The target is a bacterial protein with a HIT (histidine triad) domain. Its binding site combines a largely hydrophobic helical surface with neighbouring loops, and the binder is a 114-residue nanobody.

Target sequence: MFELDERLANDTVVIGNFPLSVVLMSRDSRYPWCILVPRMANITESYQLTAEQQQQLCLESAMVAKTLMSEFNGDSMNVAALGNVVSQLHVHHVVRFTSDDTWPGPIWGVGEAVPYSDDVLMAMKSRIAAKLATQQDFIAD

Starting nanobody: QVQLVESGGGLVQAGGSLRLSCAASGSILSKYISGWYRQAPGKQRELVAAITKVGITVYADSVKGRFTLSRDNAKNTVYLQMNSLKPEDTAVYYCNVGDYGQYWGQGTQVTVSS

The two are predicted to dock like this:
Amino acid sequence: MFELDERLANDTVVIGNFPLSVVLMSRDSRYPWCILVPRMANITESYQLTAEQQQQLCLESAMVAKTLMSEFNGDSMNVAALGNVVSQLHVHHVVRFTSDDTWPGPIWGVGEAVPYSDDVLMAMKSRIAAKLATQQDFIAD
Amino acid sequence: QVQLVESGGGLVQAGGSLRLSCAASGSILSKYISGWYRQAPGKQRELVAAITKVGITVYADSVKGRFTLSRDNAKNTVYLQMNSLKPEDTAVYYCNVGDYGQYWGQGTQVTVSS
Repeated sequence: MFELDERLANDTVVIGNFPLSVVLMSRDSRYPWCILVPRMANITESYQLTAEQQQQLCLESAMVAKTLMSEFNGDSMNVAALGNVVSQLHVHHVVRFTSDDTWPGPIWGVGEAVPYSDDVLMAMKSRIAAKLATQQDFIAD
Repeated sequence: QVQLVESGGGLVQAGGSLRLSCAASGSILSKYISGWYRQAPGKQRELVAAITKVGITVYADSVKGRFTLSRDNAKNTVYLQMNSLKPEDTAVYYCNVGDYGQYWGQGTQVTVSS
């Protein structure tokens, strides 16, 4: 029924799950960057969720944002849903630094991804998963 | 052409400290992930520490709290401060840089005697 979009799957690793959403981490090392995807079939926009699901998504988003900002001591949290290429509803959470590549502009379409090596990717995934596991109702993958 | 030159290795007694340096040609350390791997005889090369483009560091569990990775972009140099060294830290330490970790230094020997 629910199936993660192939492009999202290729560009990320799964960290774990909240009650509504799967949590992904981007492979792009330029930013600490997690993505929430509600595990609902045929959802492309947040307003297609029920009111309770929209509230749950908001709570899960806040937990991700707070965790990432605390762990990485960022300057700003950018939260966005952009459905133009990947239509499946997915909510980006990007930790921004005044020293990052694109500050103060948004990251979309600017520059090239700098992938983690496999070893660094797994170490970063473990670090984020451990911190998220201190949050309500998160289950690490 | 990327050149990486490690220095700072040597022989040290357990509990001692060493500071490894990796000087890179050009201004590449601020553009890529960089860090250190190590390989003991008969063992696989393993990640020790890495630093991302924005300065986020990760460490192997075996070295957390003892080793500190830092980067000086003005000198195009990455450092590994190794404290509380143990005999099991004995290895050749390699500087590693690049989007896919493709650039390697020649290695510097660290030997920790009991």

Target F72, D119, V120, A123, M124 and R127 lie in helices, while loops supply S29, P32, F97, D100, D101 and V114 to S117, among others. Numbering is sequential along each chain, not by an antibody scheme, and all mutations are in the binder. Every structure and effect on binding here is a computed guess, presumably reasonable but not measured.

Problem: What does V54I, in CDR2, do to the starting design?

Solution: Computed binding goes up, and the mutation is kept. Both valine and isoleucine rest against target F97 and D100, so the extra carbon probably fills the same space more snugly.

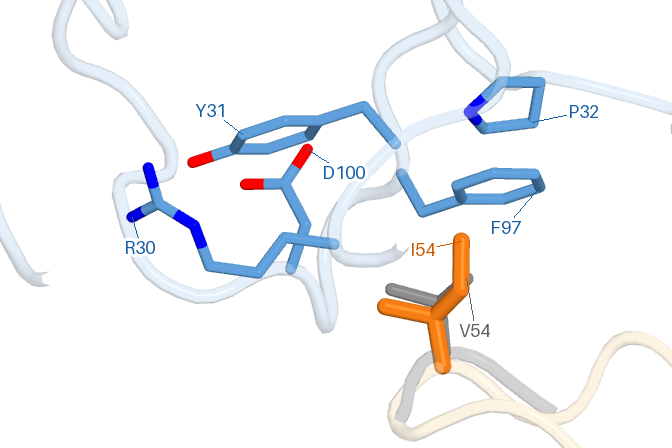
V54I near target F97 and D100, with the old side chain gray, the new one orange and target residues blue. Dashes in these pictures mark polar contacts in a single prediction; the discussion ignores those that don't recur across predictions.

Problem: How does I33L, in CDR1, compare with the best design so far?

Solution: It underperforms in silico and is dropped. Leucine keeps isoleucine's contacts with target Y116 and V120 but loses S29. The two are isomers, which suggests that the position of the branch matters.

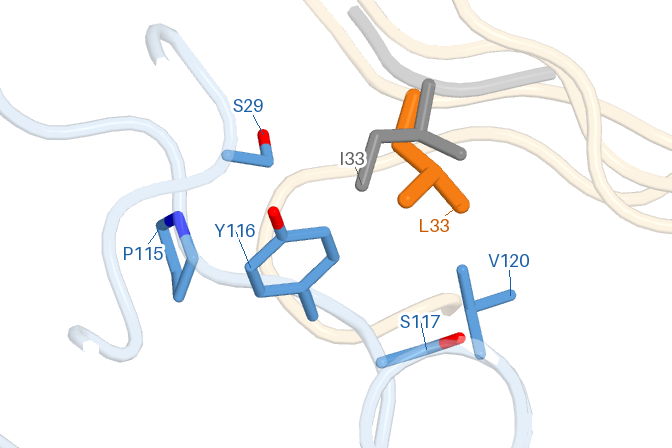
I33L beside target S29, Y116 and V120.

Problem: What follows from I56Y in CDR2?

Solution: The modelled interface deteriorates sharply, so isoleucine stays. It sits among hydrophobic target residues P32, F72, F97 and M124. Tyrosine reaches target Y31 and hydrogen-bonds to Y116 and the S29 backbone, but gives up F97. The new bonds apparently cannot make up for a poorer fit.

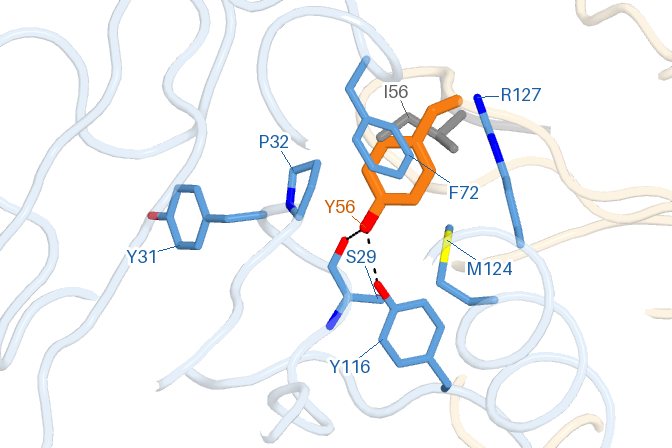
I56Y among target S29, Y31, P32, F72, Y116 and M124.

Problem: And I56E, at the same position?

Solution: It is predicted to be severely damaging and is discarded. The complex cannot be modelled reliably, so glutamate's contacts are unknown. Burying a charge in that hydrophobic patch is likely to be costly.

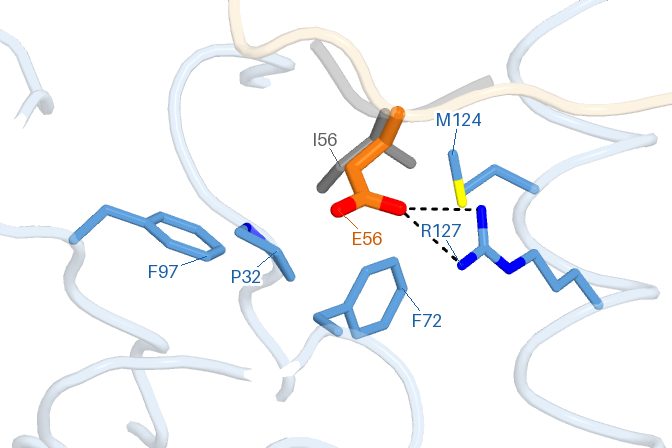
I56E with target P32, F72, F97 and M124.

Problem: Does T57A, next along CDR2, make a difference?

Solution: It is predicted to be tolerated, with essentially no change, and is not adopted. Either residue makes a backbone hydrogen bond to target R127, which would explain why the side chain matters little.

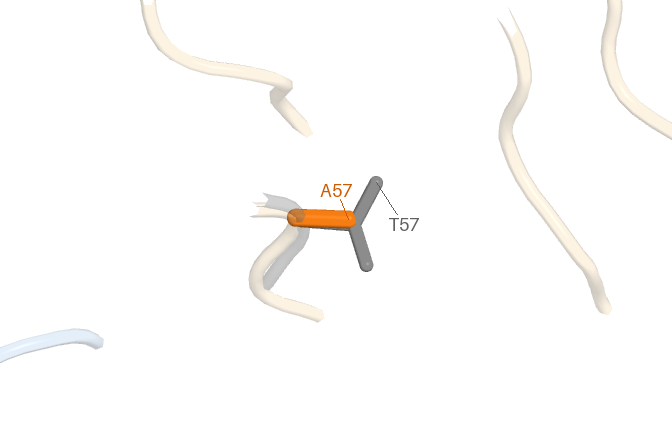
T57A, with no target residue near enough to draw.

Problem: How does a design with T52Q in CDR2 fare?

Solution: Computed binding goes down steeply, and threonine is retained. Both residues only graze target S29, Y116 and M124. Elsewhere, binder D99 gains contact with target V114, but binder I33 loses target S29 and Y116, and framework Y37 loses its hydrogen bond to target D119. The longer glutamine may shift how the nanobody sits.

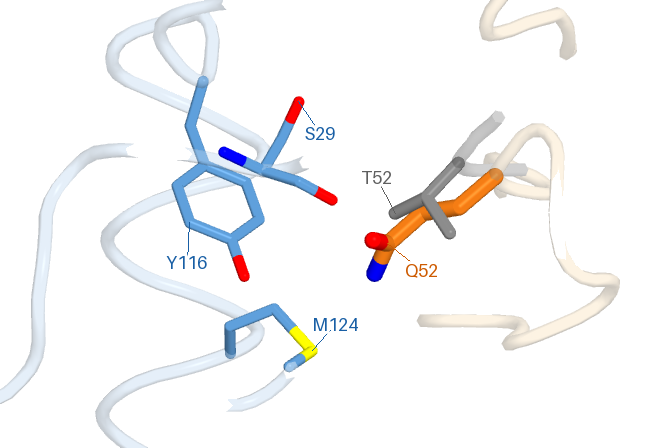
T52Q near target S29, Y116 and M124.

Problem: What is the effect of D99S in CDR3?

Solution: The modelled interface improves, making this the best design so far. Aspartate lies against target P115, whereas serine just brushes target V114 to S117. Packing does not explain the gain; removing a charge with no evident partner may help.

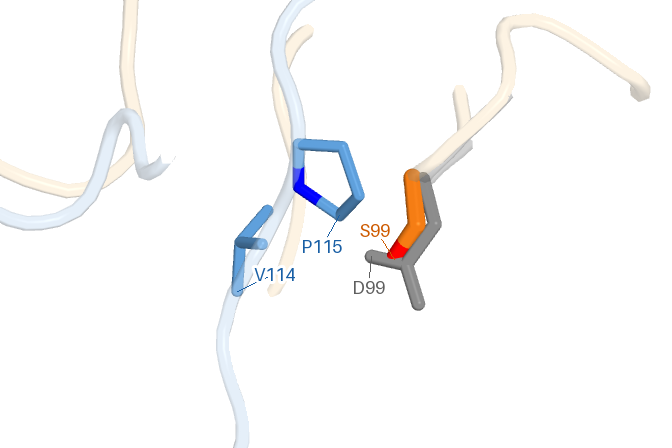
D99S beside target V114 and P115.

Problem: What happens when CDR1 and CDR3 change together in I33V/Y100N?

Solution: The pair is predicted to be advantageous, and both are carried forward. Binder residue 33 goes from touching target S29 and Y116 to touching V120. Binder residue 100 leaves target P115 and only skims S117. Smaller side chains may let the loops settle better, but neither mutation can be credited alone.

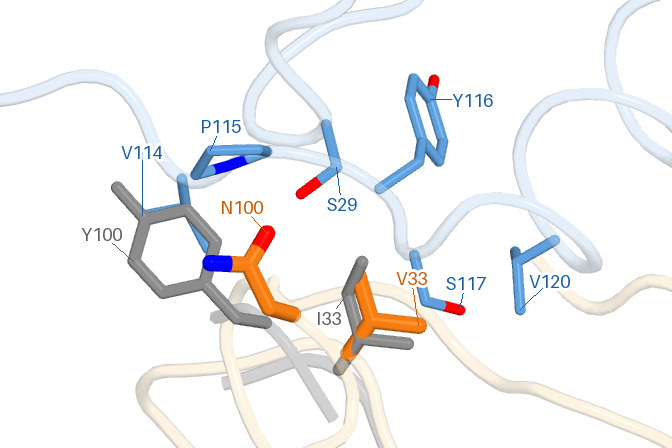
I33V/Y100N with target S29, P115, Y116, S117 and V120.

Problem: What comes of adding G101N in CDR3?

Solution: Computed binding goes up, and this becomes the best design so far. Like glycine, asparagine hardly reaches target S117, but binder S99 now hydrogen-bonds to the backbone of target P115. Replacing a flexible glycine may favor a loop shape that positions the serine.

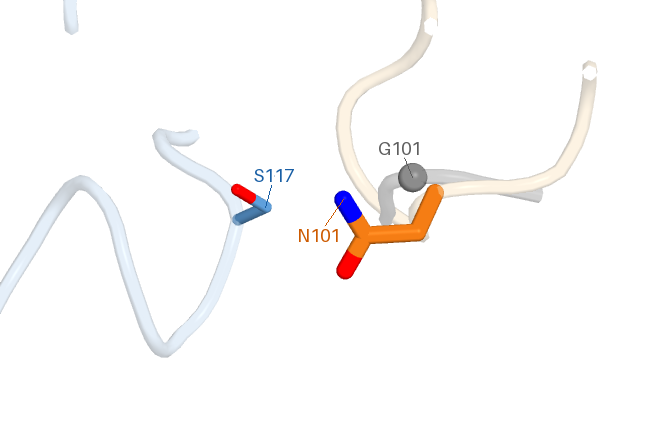
G101N near target S117.

Problem: How does the design respond to V33T in CDR1?

Solution: It underperforms badly in silico, so valine stays. Both residues contact target V120. Binder S99 gains a backbone-to-backbone hydrogen bond with target S117, while binder K53 loses its packing against target D101. Threonine is nearly valine's shape, so the likely cost is a hydroxyl facing a nonpolar partner.

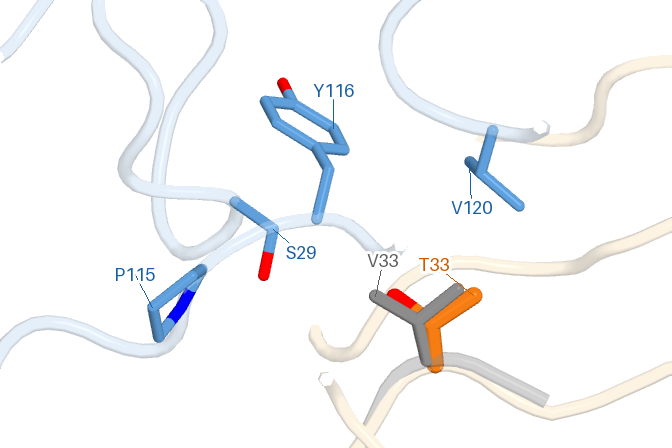
V33T beside target S29, Y116 and V120.

Problem: What does T52L/I54L do in CDR2?

Solution: The modelled interface deteriorates, and neither mutation is kept. Binder L52 presses on target Y116 and M124, which threonine only grazes, and L54 retains target F97 and D100. However, binder I56 loses target M124. Crowding by L52 is plausible, though the altered branching at 54 could also contribute.

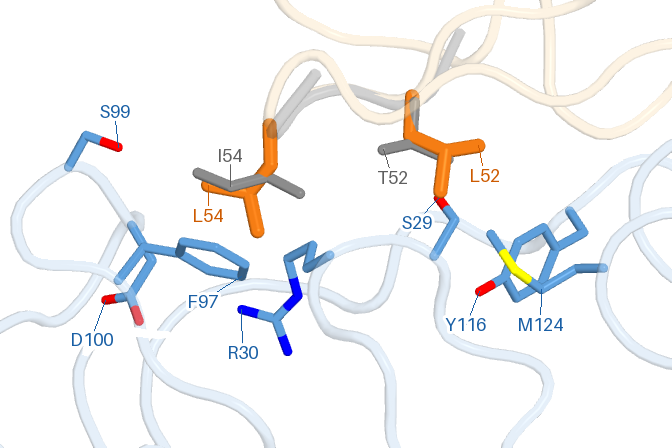
T52L/I54L with target F97, D100, Y116 and M124.

Problem: What about T52V/G98E, spanning CDR2 and CDR3?

Solution: Computed binding goes down, and the pair is dropped. Binder V52 makes firmer contact with target S29 and Y116, and E98 hydrogen-bonds to the backbone and side chain of target S117, which glycine scarcely meets. Yet binder Y37 switches its hydrogen bond from target D119 to S117, and binder S99 lets go of target P115. The new contacts may displace better ones, though the two mutations cannot be judged separately.

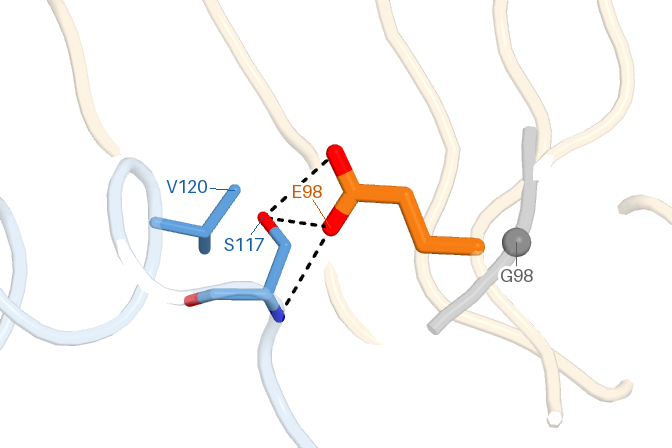
G98E near target S117 and V120.

Problem: How does S99N in CDR3 compare with the best design so far?

Solution: It is predicted to be damaging and is set aside. Asparagine still touches target P115 but lacks serine's hydrogen bond to that backbone, perhaps because its longer side chain puts the donor out of line.

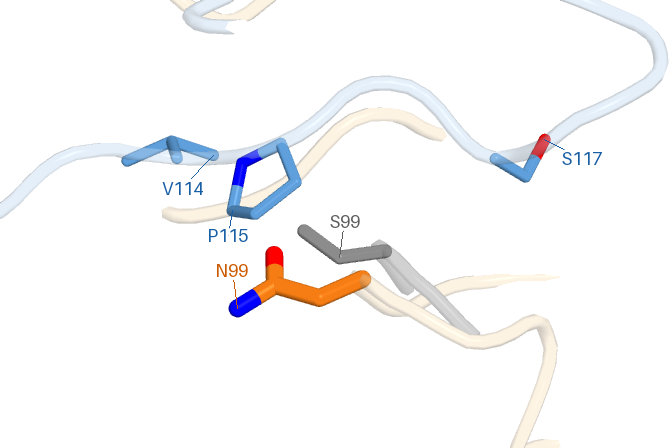
S99N beside target V114, P115 and S117.

Problem: What if that position becomes aromatic, with S99F?

Solution: The design underperforms in silico, and serine remains. Phenylalanine lies against target P115 and makes a backbone-to-backbone hydrogen bond with target S117. These seem not to replace the lost hydrogen bond to P115.

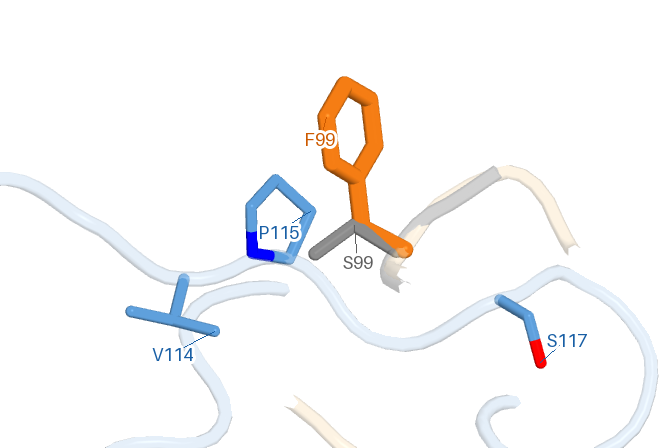
S99F with target V114, P115 and S117.

Problem: What results from V33W in CDR1?

Solution: The modelled interface deteriorates, so the mutation is rejected. Tryptophan keeps target V120, adds Y116 and S117, and hydrogen-bonds to the P115 backbone. Binder N100 also reaches target P115, but binder S99 loses both its bond and its packing there. The large ring appears to gain contacts at the serine's expense.

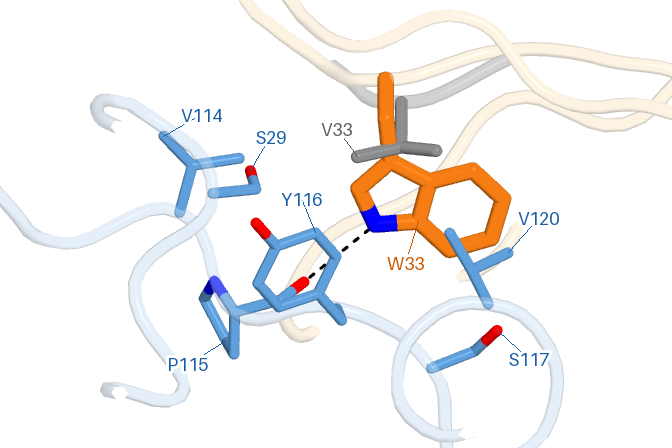
V33W among target P115, Y116, S117 and V120.

Problem: What does S99G do in CDR3?

Solution: Computed binding goes down, and serine is kept. Glycine loses target P115 and makes only glancing contact with S117. Binder Y37 moves its hydrogen bond from target D119 to S117, and binder I56 loses target F97. A looser loop may unsettle the wider interface.

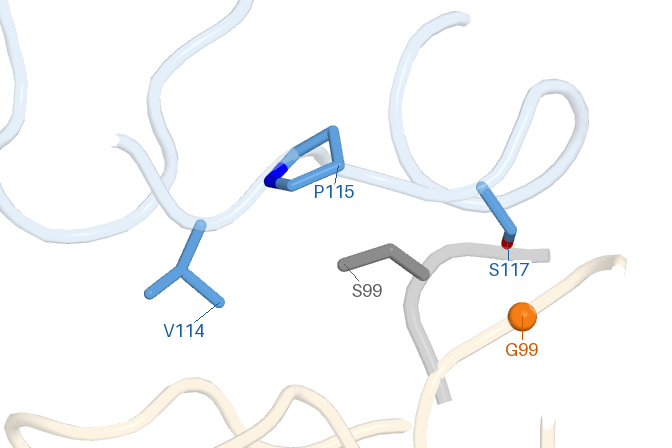
S99G near target V114, P115 and S117.

The best design overall carries I33V/V54I/D99S/Y100N/G101N. It far outperforms the starting nanobody in silico, and its interface is predicted with confidence.

Final sequence: QVQLVESGGGLVQAGGSLRLSCAASGSILSKYVSGWYRQAPGKQRELVAAITKIGITVYADSVKGRFTLSRDNAKNTVYLQMNSLKPEDTAVYYCNVGSNNQYWGQGTQVTVSS

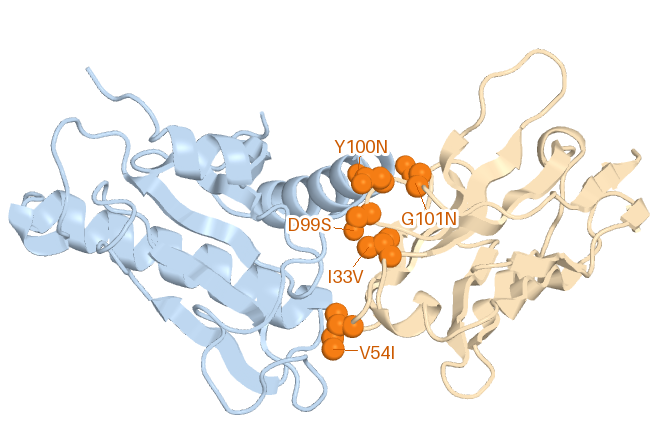
The whole final complex, with the target pale blue, the binder pale orange and side chains that differ from the start as orange spheres.

For this target, the predictions favor an aliphatic core. Binder I56 sits among target P32, F72, F97 and M124, and I54 does better than valine against target F97 and D100. Binder V33, L47 and A50 gather around target V120, while V58 covers target A123 and M124.

Polar contacts complete the modelled interface. Binder K53 forms a salt bridge with target D101 and Y37 hydrogen-bonds to target D119, though neither is tested by mutation. Binder position 57 holds target R127 through the backbone and accepts alanine. In CDR3, serine is preferred at 99, bonding to the target P115 backbone once binder N101 is present.

The predictions argue against tyrosine or glutamate at binder position 56, glutamine at 52, and threonine, leucine or tryptophan at 33, where a small, nonpolar, beta-branched residue seems to fit. They also disfavor adding contacts at the cost of those already made by binder Y37, I56 and S99.